# Design review: a nanobody against a DNA-binding protein

The nanobody covered a surface of its target, a DNA-binding protein, where a lysine-rich helix ran into a loop with two consecutive glycines. Hydrophobic side chains and a second, more polar loop lay alongside. All structures and binding outcomes described here were computed, not measured.

Target sequence: MEIPEFSEIKQELSELKTMIAADKSSKDFDDLFPSLWYNDEECWKKKGGMAFSTYRSNRYYQCKGGIPDAKVGGRKVWSRDSVMEWVKLSDSELPEYHKKYKTGAKQR

Starting nanobody: QVQLQESGGGLVQAGGSLRLSCAVSGISVSTNDMYWYRQAPGKQRELVAIIYSSGSKLYADSAKGRFTISRDNTKNTVYLQMDNLKPEDTAVYYCNAVYDDDSYWGQGTQVTVSS

Here is the predicted structure of the unmutated complex.
């Protein structure tokens, strides 16, 4: 039986090891998306189109409606695959995207 | 101060071509990501193409195979070559950059594609 704090630390270590391993898996895969994991500012820069403050405050325009693929040390991160799918979306595709991922994000 | 100014729009028949230009000042196109967006009447603004600072390029599905984004670092200018134009490409085209956490837009250039 593990104590709650130890179990949480093991989960964080496993998430970090996964991110490190993915980052080291190869060095020449995609000039467009060289990292395997992206934080919120990096996601924002991949698509542009608004100020970062607008991006942070408007889940509708965020990758996966602001729902991260993982957290490391409390920081949200998105996988390369999630960012690649999201960057290409036109605004007219966002309603179905948010429905697909059940994000709950609405245009305001 | 970052400023963007688009030019090169106009009226063209379906199947035709146009080259849009975006003159940039205040930042370098060689070290900053640059974006083309468009907005048709009654529609939301939509991504068309990106040229990243690395030189790598990304296209929306509607543009892939027909449009080419490029840049001229000497002129500090970004281009959008649009070939095989269709009526659904009719829109105001905007150049965009993000810099120091802000977003900068040109005034737009109208592209009208007749059938």
């Amino acid at each position: 039986m593990e104590i709650p704090e130890f179990s949480e630390i093991k989960q964080e270590l496993s998430e970090l090891k996964t991110m490190i391993a993915a980052d080291k898996s190869s060095k020449d895969f995609d000039d467009l998306f060289p990292s395997l994991w992206y934080n919120d500012e990096e996601c924002w820069k991949k698509k542009g189109g608004m100020a970062f403050s607008t991006y942070r405050s408007n889940r509708y325009y965020q990758c996966k409606g602001g729902i991260p693929d993982a957290k490391v040390g409390g920081r949200k991160v998105w996988s390369r695959d999630s960012v690649m799918e999201w960057v290409k979306l036109s605004d007219s595709e966002l309603p179905e995207y948010h429905k697909k991922y059940k994000t709950g994000a609405k245009q305001r | 101060q970052v400023q963007l100014q688009e030019s090169g729009g106009g009226l063209v028949q379906a199947g035709g071509s146009l080259r849009l230009s975006c003159a940039v000042s205040g930042i370098s196109v060689s070290t900053n990501d640059m974006y083309w967006y468009r907005q048709a009447p009654g529609k939301q603004r939509e991504l068309v193409a990106i040229i990243y600072s690395s030189g790598s390029k990304l296209y929306a599905d509607s543009a892939k195979g027909r449009f080419t984004i490029s840049r001229d670092n000497t002129k500090n200018t970004v281009y959008l070559q649009m070939d095989n134009l269709k009526p659904e490409d009719t829109a105001v085209y905007y150049c965009n950059a993000v810099y120091d956490d802000d977003s900068y837009w040109g005034q737009g250039t109208q592209v009208t594609v007749s059938s």

Residues are numbered sequentially along each chain, without an antibody numbering scheme. Each variant was made from the best design so far and compared with it, and swaps were carried forward only where stated.

## 1. K57Y

With K57Y, predicted binding deteriorated relative to the starting design. In the binder's CDR2, K57 had only grazed target L32. Tyrosine brushed target K24, S25 and L32, while binder L58 gained packing on target F29. These contacts did not explain the loss.

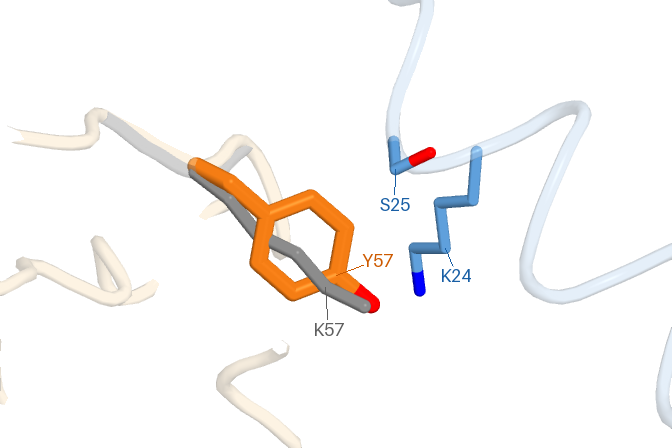
K57Y near target K24 and S25, with the old binder laid onto the new pose, the old side chain gray, the new one orange and target residues blue. Only one of the repeated predictions is pictured each time, with dashes for its possible hydrogen bonds; the text follows the consensus of the predictions, so the two can differ.

## 2. Y35K/S56R/S103Y

The Y35K/S56R/S103Y variant was predicted to bind far worse, and its pose was uncertain. Binder Y35 in CDR1 had hydrogen-bonded to the backbone of target K45 and rested on target K47 and G48. S56 in CDR2 had met target D31 and L32, and S103 in CDR3 target M50. Added positive charge or bulk may have been responsible, but no single swap could be blamed.

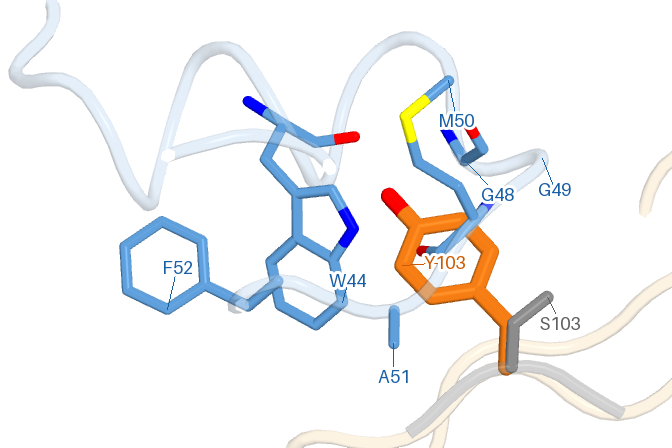
S103Y laid onto the earlier pose, near target W44 and G48 through F52.

## 3. Y52L

Computed affinity after Y52L turned out far lower. In CDR2, Y52 had lain against target L32 and K46 and hydrogen-bonded to the latter's backbone. The leucine variant could not be placed reliably, suggesting that a hydrophobic side chain was not enough without the ring and hydroxyl.

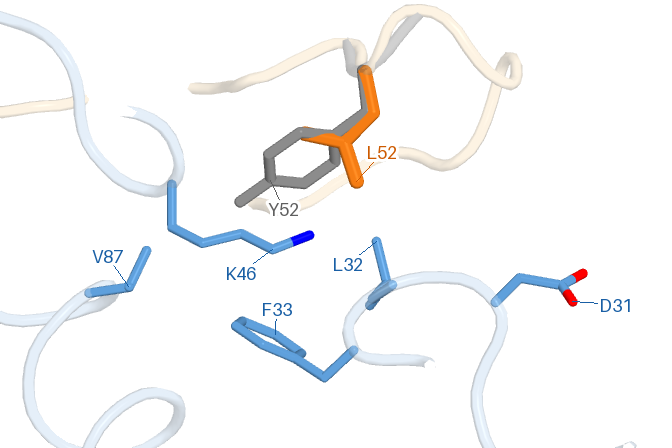
Y52L laid onto the earlier pose, near target L32, F33 and K46.

## 4. L58P

L58P sharply weakened modelled binding. This CDR2 leucine had nestled against target F33, V87 and K88, and no dependable pose emerged with proline. Proline has less reach and restricts the backbone, either of which could have disturbed the fit to this largely hydrophobic patch.

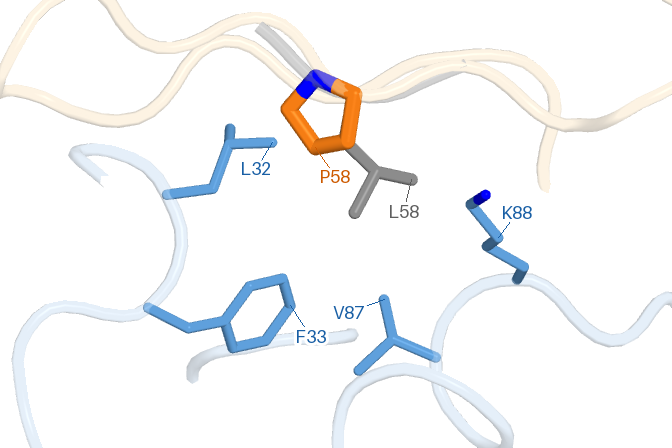
L58P laid onto the earlier pose, near target F33, V87 and K88.

## 5. Y35L

For Y35L, expected binding went down steeply, leaving the binder's position unresolved. Leucine could not reproduce the CDR1 tyrosine's hydrogen bond to the backbone of target K45, and it probably covered target K47 and G48 less well than a flat ring.

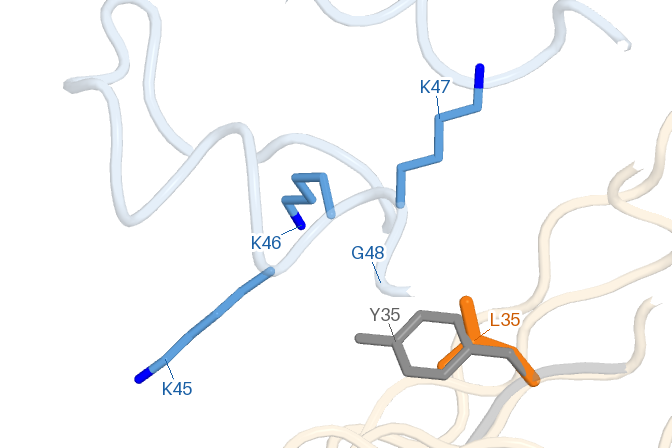
Y35L laid onto the earlier pose, beside target K45 through G48.

## 6. Y35F/S56Y/Y59I

With Y35F/S56Y/Y59I, predicted binding deteriorated. Binder F35 lay on target K46, K47 and G48 but lacked the bond to target K45. Binder Y56 met target D28, F29 and L32, while I59 in CDR2 lost the tyrosine's faint contact with target K88. Elsewhere, binder L58 came away from target F33 and V87, and binder S103 gained a hydrogen bond to the backbone of target M50. The missing hydroxyl at binder position 35 was a plausible cause, though not an isolated one.

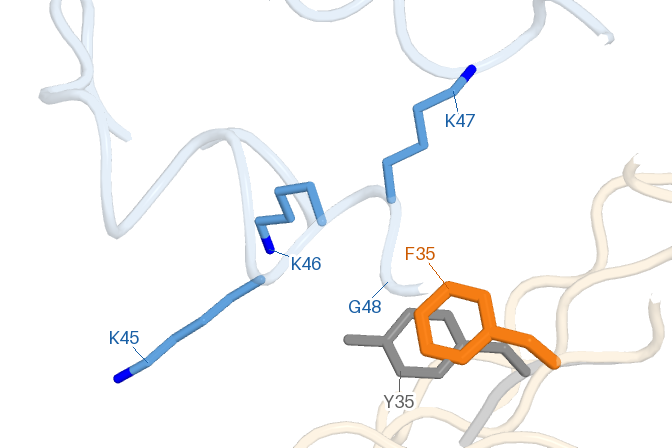
Y35F beside target K45, K46, K47 and G48.

## 7. S103A

The S103A variant was predicted to bind about the same and was not kept. Alanine rested on target M50 as the CDR3 serine had, so the hydroxyl appeared dispensable in this design.

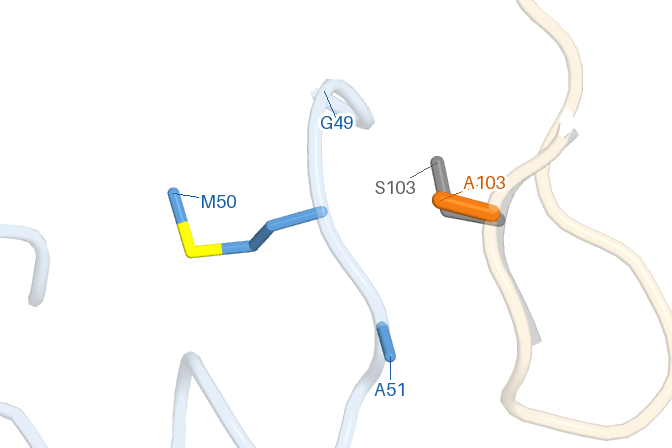
S103A beside target G49, M50 and A51.

## 8. N96S

Modelled affinity after N96S came out lower. In CDR3, N96 had hydrogen-bonded to the backbone of target G49, whereas serine made no lasting contact. The shorter side chain probably could not span the gap.

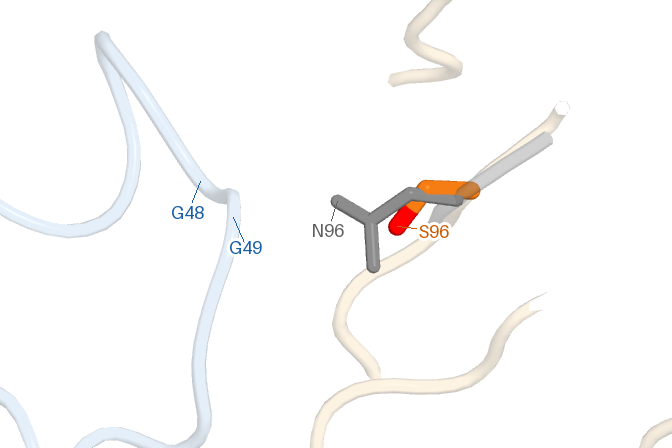
N96S beside target G48 and G49.

## 9. D33N/I50F/V98I

D33N/I50F/V98I improved predicted binding, and all three swaps were carried forward. In CDR1, D33 had only skimmed target K45, whereas N33 hydrogen-bonded to its backbone, plausibly because an amide can donate a bond that a carboxylate cannot. In CDR2, F50 settled against target K47, replacing isoleucine's glancing contacts with target K46, K47 and V87. In CDR3, the longer I98 kept valine's packing on target W44 and G48 and also reached target K45.

In the binder's framework, Q44 gained a hydrogen bond to the backbone of target S92, and R45 formed a salt bridge and a backbone-to-backbone bond with target D91. Binder L58 lost its packing on target F33. The gain could not be assigned to any one swap.

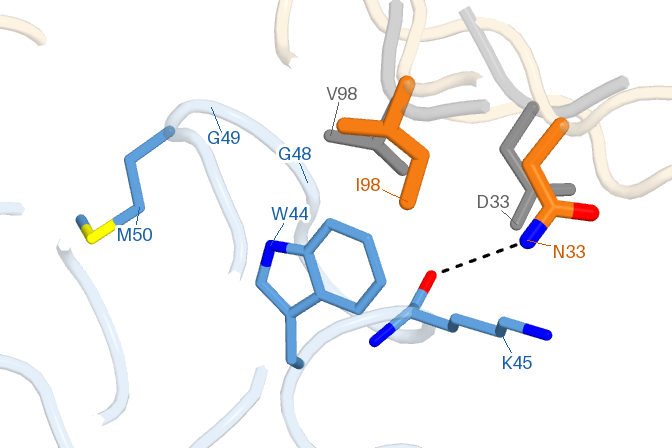
V98I and D33N near target W44, K45 and G48.

## 10. N96R

For N96R, computed binding fell a long way, and no trustworthy pose remained. The binder's asparagine had bonded to the backbone of target G49, where arginine was probably too long to fit. Together with the serine result, this suggested a narrow tolerance for side-chain length.

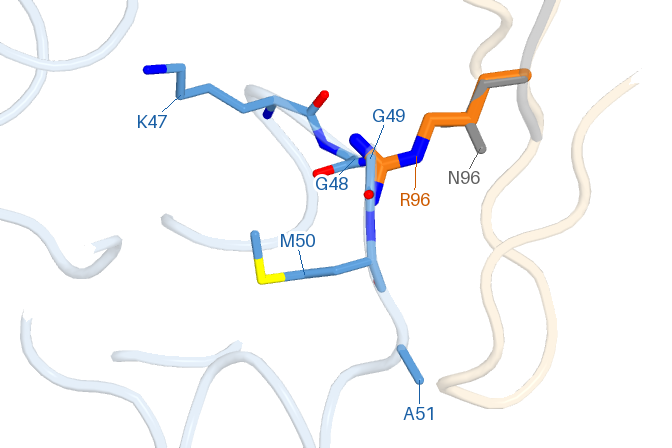
N96R laid onto the earlier pose, beside target K47 through A51.

## 11. D102E

With D102E, predicted binding deteriorated greatly relative to the best design so far. In CDR3, D102 had hardly touched target A51, yet lengthening it without changing its charge left the pose in doubt. So faint a contact did not account for the result.

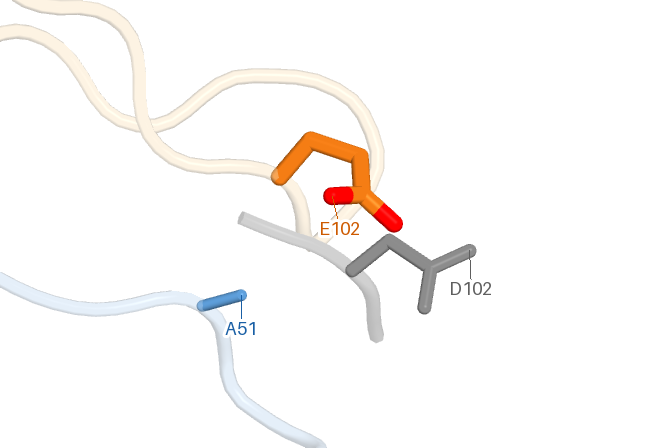
D102E beside target A51.

## 12. L58V

The L58V variant was expected to bind far worse and had no reliable placement. By then, binder L58 lay against target F29, L32 and V87. Valine is hydrophobic but shorter, so, as with proline, insufficient reach was a likely explanation.

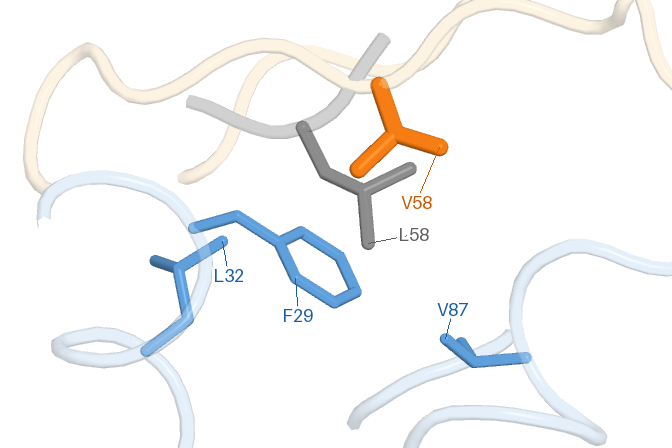
L58V near target F29, L32 and V87.

## 13. Y52Q

Predicted affinity after Y52Q turned out much lower, with the complex poorly defined. Glutamine can hydrogen-bond, as binder Y52 did to the backbone of target K46, but has no ring to lay against target L32 and K46. Since leucine had also fared badly, the position seemed to need packing and bonding together.

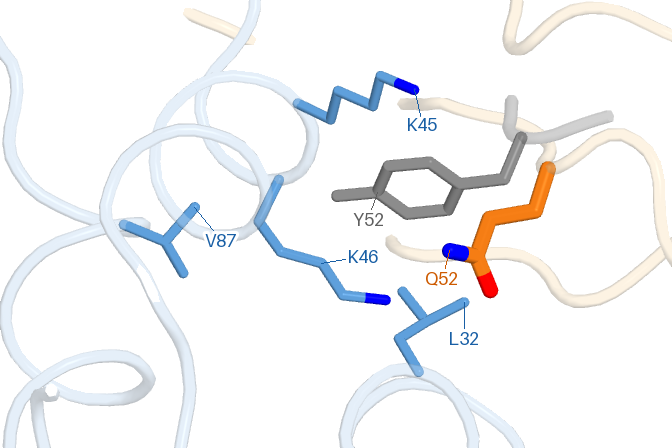
Y52Q near target L32, K45, K46 and V87.

## 14. S103T

S103T greatly weakened modelled binding. In the best design so far, binder S103 both rested on target M50 and hydrogen-bonded to its backbone. Threonine touched target M50 and A51 without that bond. Binder Q44 and R45 lost their bonds to target S92 and D91, respectively, and binder D61 approached the like charge of target E93. Because alanine had been tolerated earlier, threonine's branching may have mattered more than the missing bond, by nudging the binder out of position.

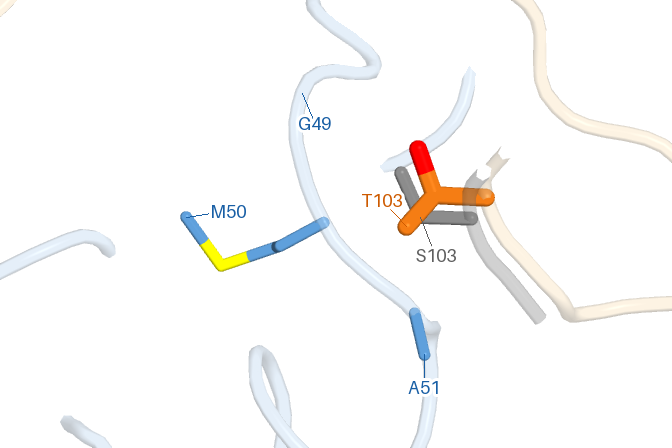
S103T beside target G49, M50 and A51.

## 15. D102T

For D102T, expected binding dropped steeply, and the pose was again uncertain. The aspartate's slight contact with target A51 offered no explanation. With both glutamate and threonine disfavored, binder D102 may have helped to shape CDR3.

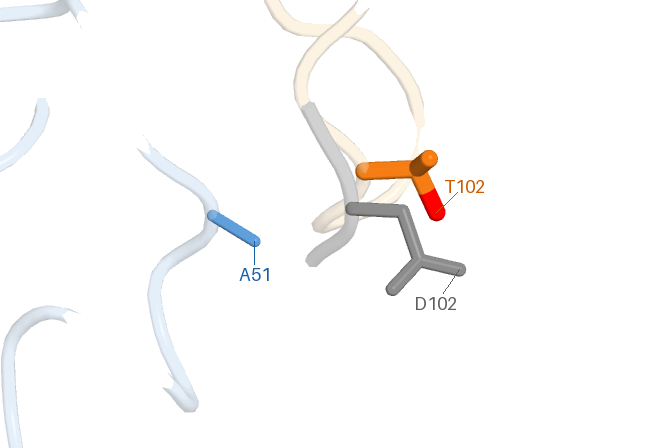
D102T beside target A51.

## 16. D101H

With D101H, predicted binding improved, and the swap was kept. In CDR3, D101 had placed a negative charge close to target E41. Histidine hydrogen-bonded to that glutamate and packed against both it and target W44, while preserving the packing and backbone-to-backbone bond with target F52. The gain probably came from relieving repulsion and setting a ring beside aromatic neighbors.

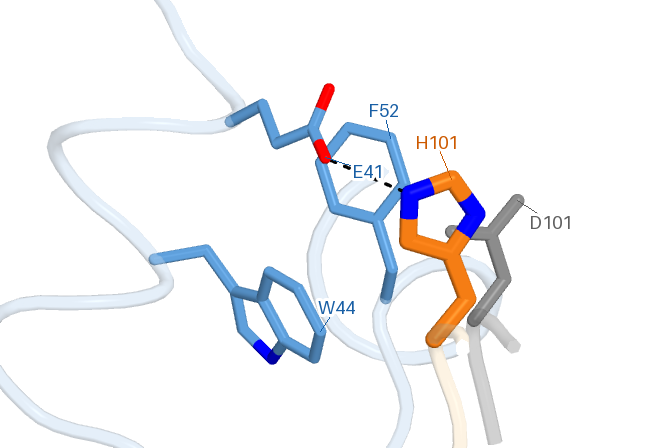
D101H among target E41, W44 and F52.

## 17. Y35D

The Y35D variant was computed to bind far worse and could not be positioned with confidence. Despite the nearby target lysines, an acid did not substitute for tyrosine. As with the earlier swaps here, the likely cost was the bond to the backbone of target K45, compounded by losing the ring over target K47 and G48.

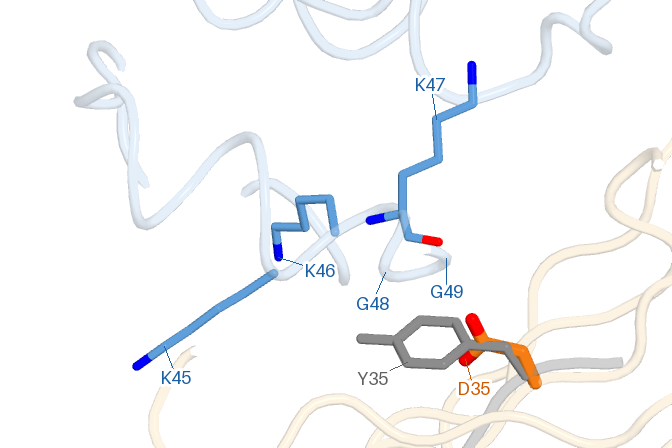
Y35D laid onto the earlier pose, beside target K45 through G49.

## 18. S56G

Modelled affinity after S56G came out higher, and the swap was kept. In CDR2, serine had leaned on target L32, which glycine only brushed. The reduced contact did not explain the gain, although glycine's backbone freedom may have let the loop settle more comfortably.

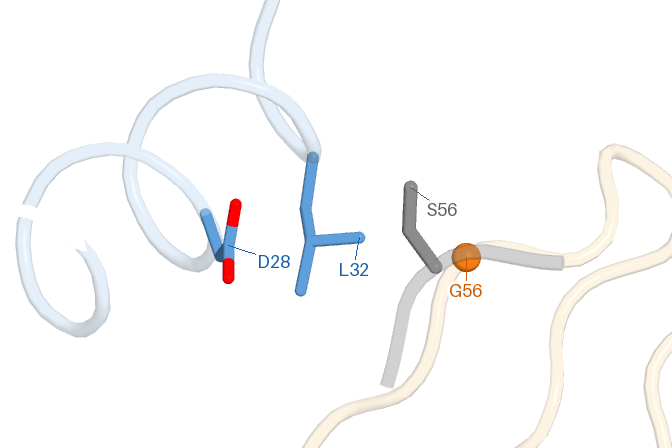
S56G near target D28 and L32.

## The final design and what this target wants

The best design overall carried D33N/I50F/S56G/V98I/D101H. It was predicted to bind far better than the start, with a confidently modelled interface.

Final nanobody: QVQLQESGGGLVQAGGSLRLSCAVSGISVSTNNMYWYRQAPGKQRELVAFIYSSGGKLYADSAKGRFTISRDNTKNTVYLQMDNLKPEDTAVYYCNAIYDHDSYWGQGTQVTVSS

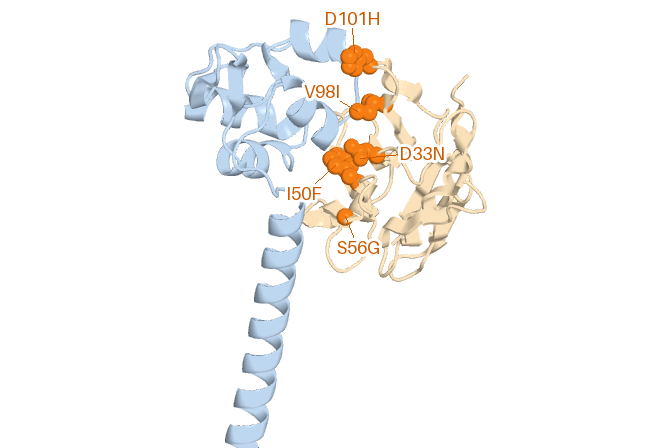
The whole final complex, with the target pale blue, the binder pale orange and side chains that differ from the start as orange spheres.

The predictions favored a binder that hydrogen-bonded to the target's backbone from K45 to G49. Binder Y35, Y52 and N96 did this, and every variant replacing one of them fared worse. Binder Y37 bonded to the same stretch, and framework residues Q44 to L47 engaged the target around S90 and D91, though none of these was varied.

Around that core, the predictions favored leucine at binder position 58 for the patch of target F29, L32 and V87, and histidine over an acid at 101, beside target E41. They also favored glycine at binder position 56, aspartate at 102 and a small, unbranched residue at 103. Binder N33, F50 and I98 were supported only as a set. The swaps to avoid, on this computed evidence, were those that removed the binder's tyrosine at 35 or 52, shortened L58, resized N96, replaced D102 or added branching at 103.